Client: The target is the putative mRNA interferase YoeB from the Bacteroidota/Chlorobiota group, possibly one domain of it: MRLVRLDPDAVRDLAWWKGRHPQSVHKVVDLIDSIQHRPFDGPGNPEPLIGQLKGLWSRRIDDTHWLVYDVTADGIRVLACRYKLDEG

The starting nanobody is: QVQLVESGGGPVEAGGSLRLSCAASGRTDDIYFMAWFRQAPGKEREFLSVLSRLVTSASIADSVKGRFTMSRDPAKITVYLQMNGLKPEDTAVYYCAAASELSPRSDSRPSAYDDWGQGTQVTVSS

A model of the two together, with the target as the first chain:
Amino acid sequence: MRLVRLDPDAVRDLAWWKGRHPQSVHKVVDLIDSIQHRPFDGPGNPEPLIGQLKGLWSRRIDDTHWLVYDVTADGIRVLACRYKLDEG
Amino acid sequence: QVQLVESGGGPVEAGGSLRLSCAASGRTDDIYFMAWFRQAPGKEREFLSVLSRLVTSASIADSVKGRFTMSRDPAKITVYLQMNGLKPEDTAVYYCAAASELSPRSDSRPSAYDDWGQGTQVTVSS
């Protein structure tokens, strides 16, 4: 089982979800659990990011928010879980 | 909306240095990327550097790597462009840009950015 570390921004994002839409915290936890077992496959349409964020990965939380994470030798680093991507 | 105000431009002699600043105001919590571009007379806008809220190291265009660096004030939404070893070909209007959403496929194209400053002139004399 891979260890999971939440960056300060990701902790702040979770607190935001808890205050605004607590059911989305459950979705974020489910995505993190999936990432622990299968970092590059599974729910939330995992995609590698490019450009400035090259080397990081995303999973969809809902229509407008994504979880951004890194797979390191030490485990999983969650950088954000309120991040918005422009898909258009 | 985000408002961006550049400062620090002006005349400088070749070999000199300038530090540009861009202060953001408005809906700054939604900014994920801030970038520097420039536009020389008769040319298209050129990407120089970008810094995401999520990372600490800026991406710098190859054309200015080693001479230009980008940084951010952690206490507020202000980014800087430190320009060293300036040359006459660096003469341009320098622009700050911000994006609240960004396609993962392109962060170096002007069309990726929602908000722009009005620009600051840098003129490098020989």

Consultant: Every structure and binding effect here is a computational prediction, with no experimental measurement behind it.

Client: Numbering each chain sequentially, the first variant is Y32->W + F33->Y + E101->Y. What do those binder residues touch, and what happens?

Consultant: In CDR1, Y32 hydrogen-bonds to the target's R82 backbone and leans on Y83, while F33 meets target Q52, L53 and Y83. In CDR3, E101 lies against target K84 and the similarly charged D86. Computed binding goes up, making this the parent sequence. W32 covers target A80, R82 and Y83, Y33 hydrogen-bonds to Y83, and Y101 spans K84 through E87. Binder K76 also gains a salt bridge to target D9. Broader aromatic contact and less charge repulsion may help, though this variant cannot apportion credit.

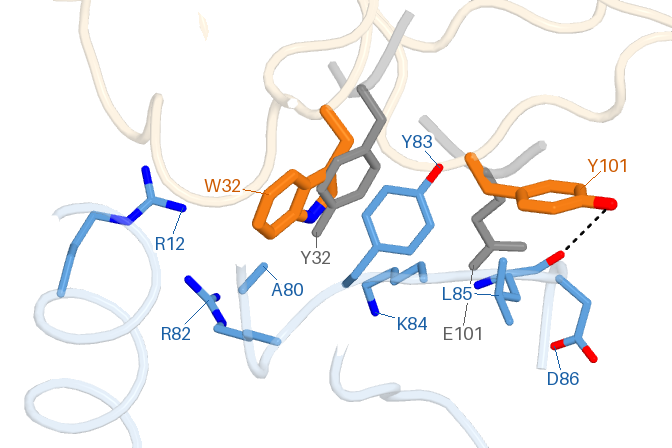
E101->Y and Y32->W near target A80 and R82 through D86, with old side chains gray, new ones orange and target residues blue. Throughout, dashed lines are the polar contacts of just the one model drawn; the text goes by what most predictions agree on, which may be fewer bonds.

Client: In CDR2, R53 forms a salt bridge with target D9 but sits near the positive R12. How does R53->V fare?

Consultant: It is strongly disfavored by the calculation, which finds no reliable binding arrangement. Valine removes the repulsion but cannot pair with D9, probably the greater loss.

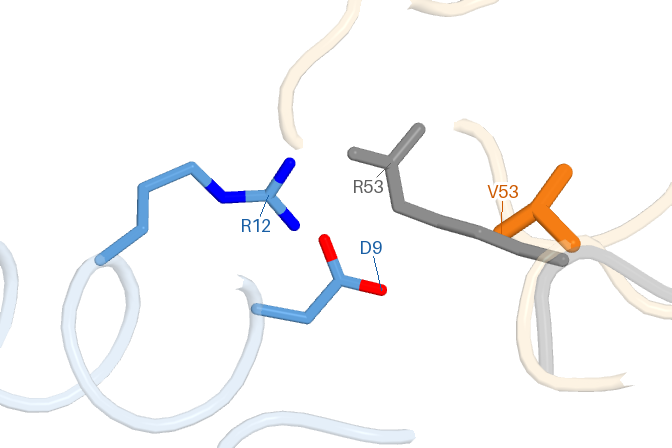
R53->V with target D9 and R12.

Client: What about Y33->V, where the tyrosine rests against target Y83 and hydrogen-bonds to it?

Consultant: Computed binding drops sharply, and the complex cannot be placed with confidence. A short, branched side chain likely leaves empty the space a ring fills.

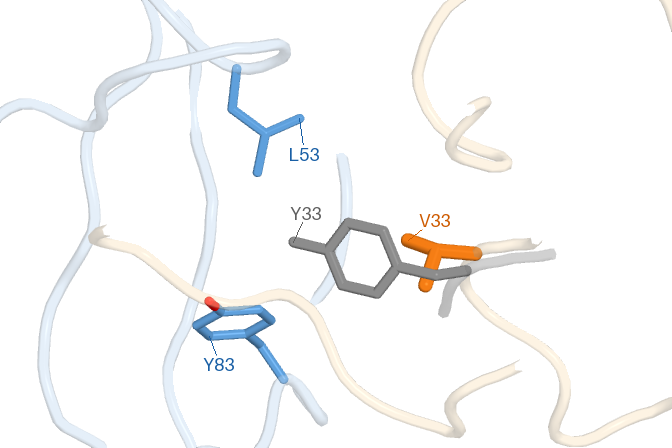
Y33->V with target L53 and Y83.

Client: And R53->N, putting a polar amide in place of the arginine paired with target D9?

Consultant: That variant is far less likely to bind, by the model, and has no dependable pose. With valine also disfavored, polarity alone seems insufficient. Arginine's reach, its charge or both appear to matter on this helix.

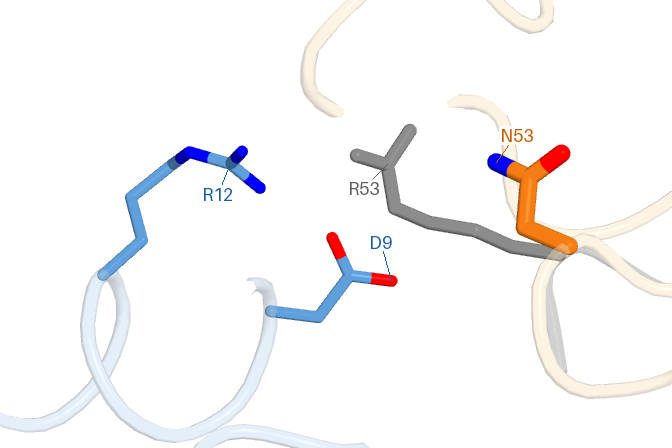
R53->N with target D9 and R12.

Client: Next is D29->N + Y33->D + L51->I. Binder D29 has a salt bridge to target R12, Y33 engages Y83, and L51 only grazes Q52.

Consultant: It is predicted to bind much more weakly, with no trustworthy structure to inspect. Losing the ring at 33 could suffice, judging by valine there, but neutralizing D29 may also cost something. The effects cannot be separated.

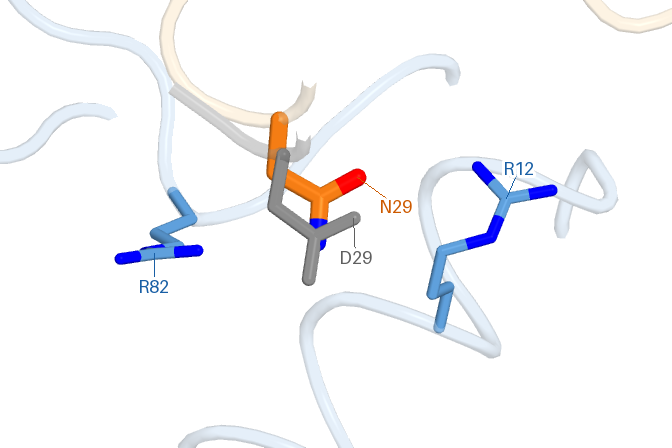
D29->N with target R12 and R82.

Client: What does W32->Y do alone, given that the tryptophan lies across target A80, R82 and Y83?

Consultant: Computed binding goes down. Tyrosine hydrogen-bonds to the R82 backbone and keeps Y83, but no longer packs against A80 or R82. This isolates a benefit of tryptophan, probably its wider surface.

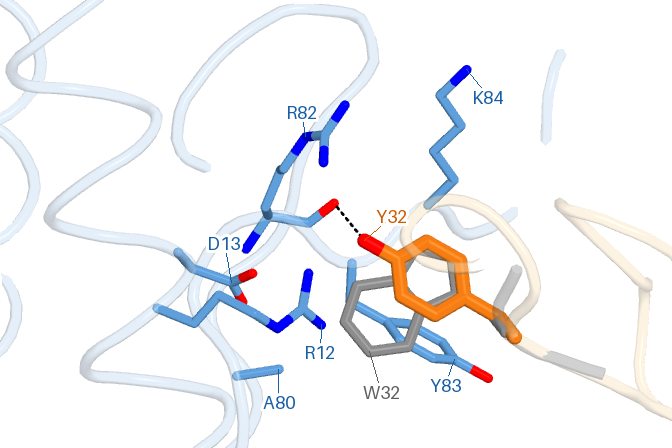
W32->Y with target A80, R82 and Y83.

Client: V55 in CDR2 sits against target Q52. How about V55->H?

Consultant: The calculation heavily disfavors it and leaves the binding mode uncertain. A bulkier, more polar ring may fit poorly beside this target loop, but there are no reliable contacts to confirm that.

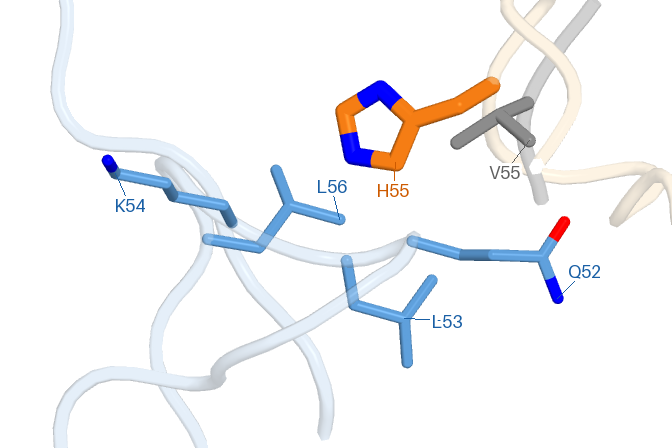
V55->H with target Q52, L53, K54 and L56.

Client: Consider W32->Y + L54->F + Y101->W. W32 covers target A80, R82 and Y83, L54 nestles among V68, L79, A80 and Y83, and Y101 follows K84 through E87.

Consultant: Predicted binding is much weaker, and no convincing complex emerges. W32->Y already costs something alone. Phenylalanine may also crowd the hydrophobic patch that leucine occupies, although neither it nor W101 is examined separately.

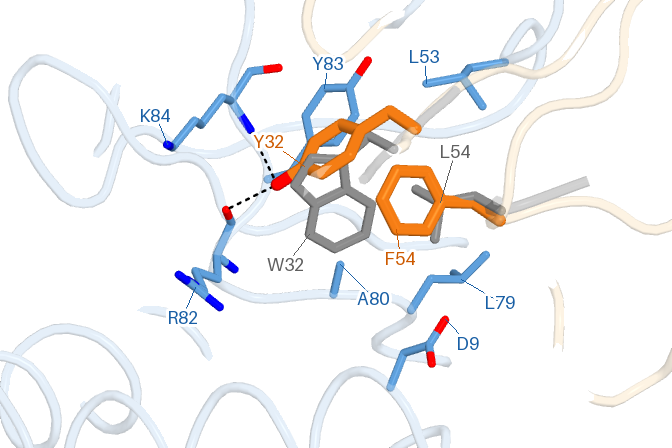
L54->F and W32->Y with target L53, L79, A80, R82 and Y83.

Client: D30 in CDR1 makes a salt bridge with target R82. What comes of D30->Y?

Consultant: Computed binding is essentially unchanged, so the parent sequence stays. Tyrosine hydrogen-bonds to R82 and lies against R82 and K84, while binder R27 now sits near the like-charged R82. The new contacts seem roughly to offset the less favorable charges.

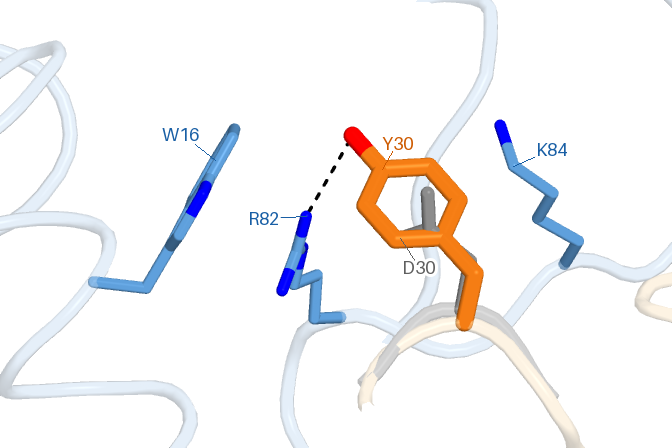
D30->Y with target W16, R82 and K84.

Client: How does L51->P + L54->Y + Y101->K do? L51 just brushes target Q52, L54 fills the patch around V68 and L79, and Y101 runs along K84 through E87.

Consultant: By the model, binding becomes far less likely, and the pose is unresolved. Proline could distort CDR2, tyrosine could overfill the patch, and lysine gives up a ring beside target K84. Any of these might be responsible.

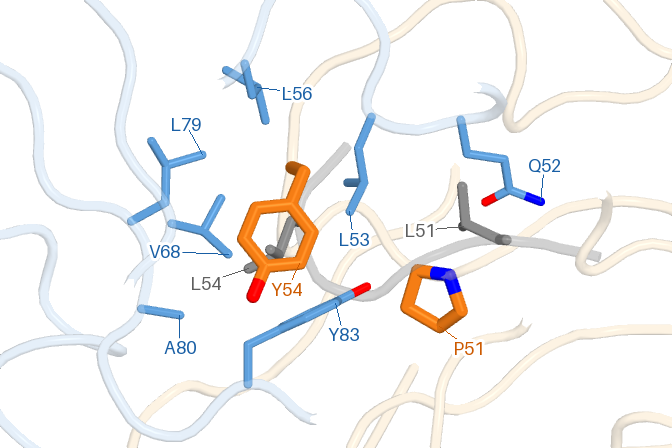
L54->Y and L51->P with target Q52, L53, V68, L79, A80 and Y83.

Client: Binder S52 has a backbone hydrogen bond with target Q52. What does S52->N change?

Consultant: It is predicted to bind much more tightly and becomes the parent sequence. N52 keeps that bond, packs against target Q52 and L53, and hydrogen-bonds to Y83. Binder Y33 loses its packing with Y83, and Y101 a hydrogen bond to the target's L85 backbone. Still, the amide seems just long enough to link the Q52 loop with Y83, which plausibly outweighs those losses.

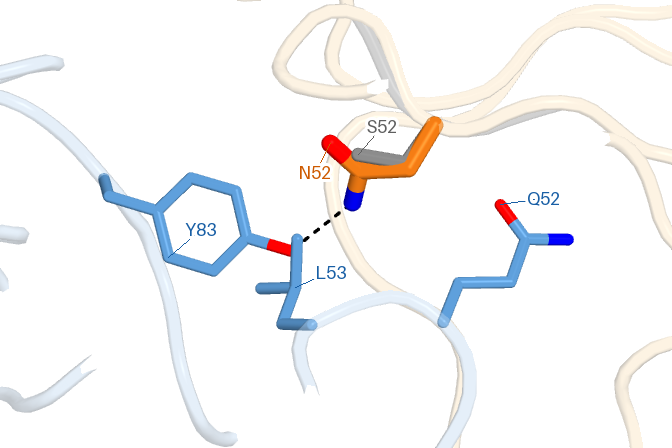
S52->N with target Q52, L53 and Y83.

Client: On that parent sequence, what about W32->Y + L54->F + Y101->P? W32 now also hydrogen-bonds to the target's R82 backbone, L54 occupies its hydrophobic patch, and Y101 still follows K84 through E87.

Consultant: Computed binding falls steeply, and the nanobody shifts position. Y32 and P101 pack only against target Y83, while F54 gains L53 but loses V68. Binder R53 also stops packing against target D9. The loss of contact along K84 through E87 probably contributes, but no single mutation can be blamed.

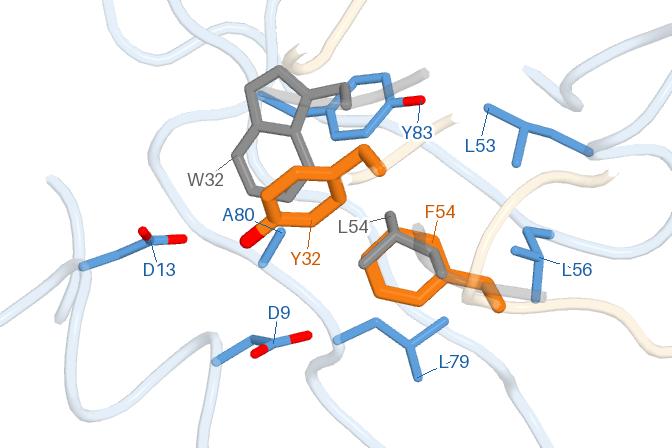
L54->F and W32->Y with target L53, L79, A80 and Y83.

Client: Y33 is left with its hydrogen bond to target Y83. How is Y33->W judged?

Consultant: The calculation favors it, and it is carried forward. W33 gives up that bond and settles against target Q52, which binder N52 stops packing against. Together with the valine result, this suggests that position 33 benefits from aromatic bulk and can spare the hydroxyl.

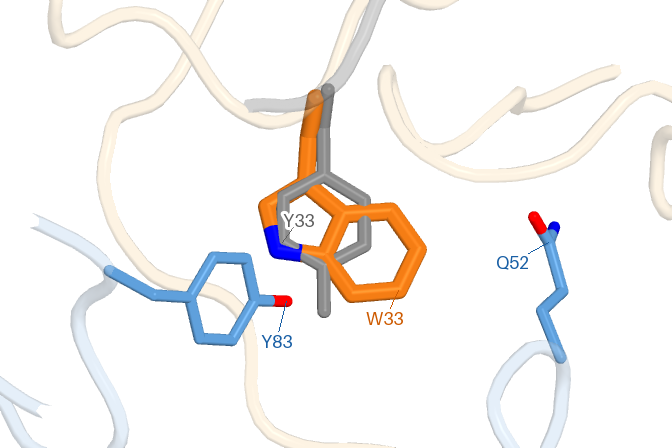
Y33->W with target Q52 and Y83.

Client: With N52 and W33 in place, V55 still touches target Q52. What does V55->H do here?

Consultant: Once again it is predicted to bind far more weakly. Histidine keeps the Q52 contact and hydrogen-bonds to its backbone. Elsewhere, binder D29 gains a salt bridge to target R82 but loses a backbone hydrogen bond with R12, and R53 loses its packing with D9. The ring may disturb the fit along that helix, though these contacts hardly explain so large a drop.

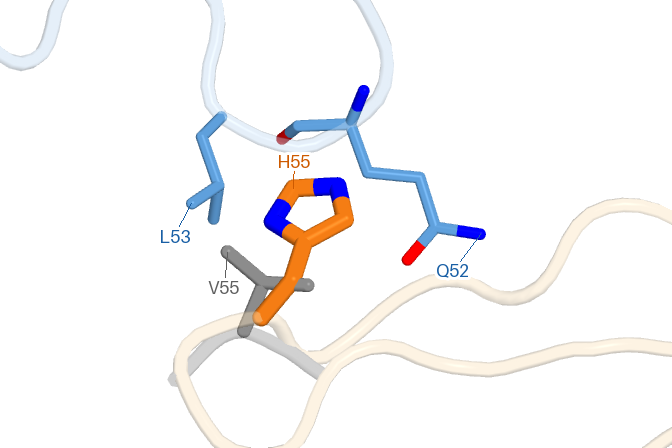
V55->H with target Q52 and L53.

Client: And N52->R, where the asparagine touches target L53 and hydrogen-bonds with Q52 and Y83?

Consultant: The model makes binding much less likely and offers no credible arrangement. Arginine is probably too long for a space where serine is tolerated and asparagine fits better.

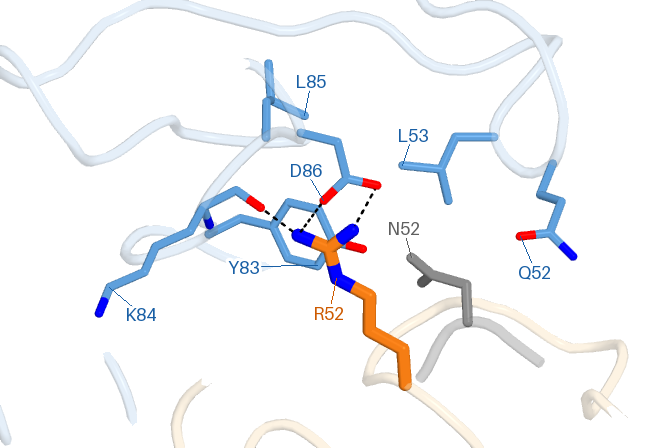
N52->R with target Q52, L53 and Y83 through D86.

Client: Binder V50 has a backbone hydrogen bond with target Q52. What about V50->F?

Consultant: The calculation is indifferent, and valine stays. Phenylalanine keeps the bond and adds contact with Q52, but extra surface here apparently buys little.

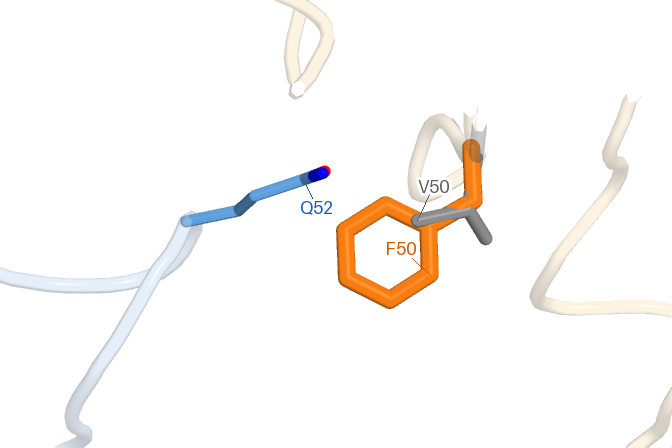
V50->F with target Q52.

Client: Y101 lies along target K84, L85, D86 and E87. What is the effect of Y101->F?

Consultant: Predicted binding holds about level, and the parent sequence keeps tyrosine. Phenylalanine touches the same residues, suggesting that the ring supplies the contact and the hydroxyl is dispensable.

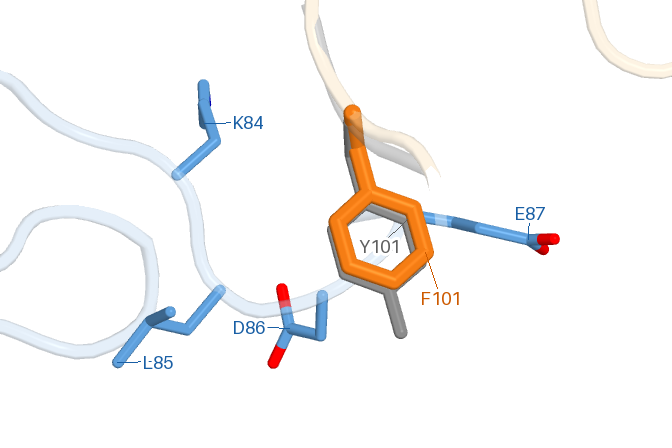
Y101->F with target K84, L85, D86 and E87.

Client: How does W32->Y fare in this background, where tryptophan covers target A80, R82 and Y83 and bonds to the R82 backbone?

Consultant: Computed binding goes down, as before. Tyrosine keeps R82 and Y83 but loses A80 and the hydrogen bond. Binder D29 and R53 also lose their packing with target R12 and D9, respectively. Both comparisons suggest that the larger ring is useful for reaching A80.

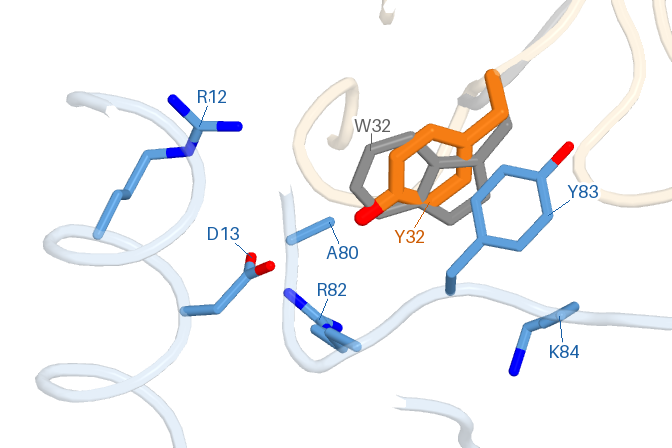
W32->Y with target A80, R82 and Y83.

Client: Which design comes out best overall?

Consultant: The one carrying Y32->W + F33->W + S52->N + E101->Y relative to the start. It is predicted to bind much more tightly than the starting nanobody, with a confidently modelled interface.

Its sequence is: QVQLVESGGGPVEAGGSLRLSCAASGRTDDIWWMAWFRQAPGKEREFLSVLNRLVTSASIADSVKGRFTMSRDPAKITVYLQMNGLKPEDTAVYYCAAASYLSPRSDSRPSAYDDWGQGTQVTVSS

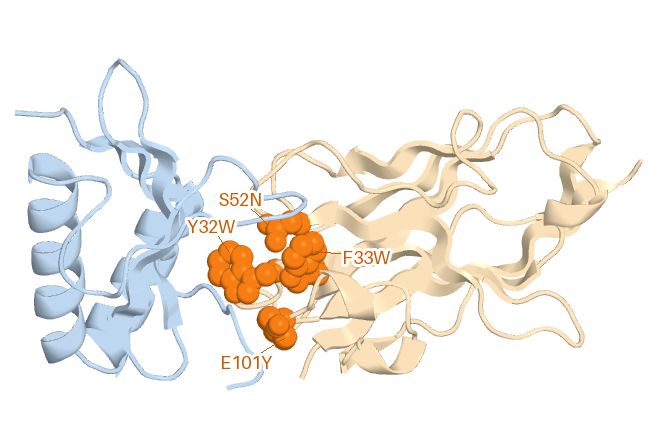
The whole final complex, with the target pale blue, the binder pale orange and side chains that differ from the start as orange spheres.

Client: So what does this target want from a binder?

Consultant: The predictions favor large aromatics in CDR1, with W32 over target A80, R82 and Y83, and W33 against Q52. In CDR2 they favor asparagine at 52, linking the target's Q52 loop to Y83, arginine at 53, paired with D9, and compact valine at 55. Binder L54 sits in the hydrophobic patch of V68, L79, A80 and Y83, and D29 pairs with target R12, though neither is changed alone. At 101, tyrosine and phenylalanine serve equally along target K84 through E87. Binder positions 30 and 50 accept an aromatic without gain.

The predictions argue against smaller side chains at 32 and 33, short neutral ones at 53, arginine at 52 and histidine at 55. Rings at 54 appear only in disfavored combinations, so they are suspect without being individually ruled out.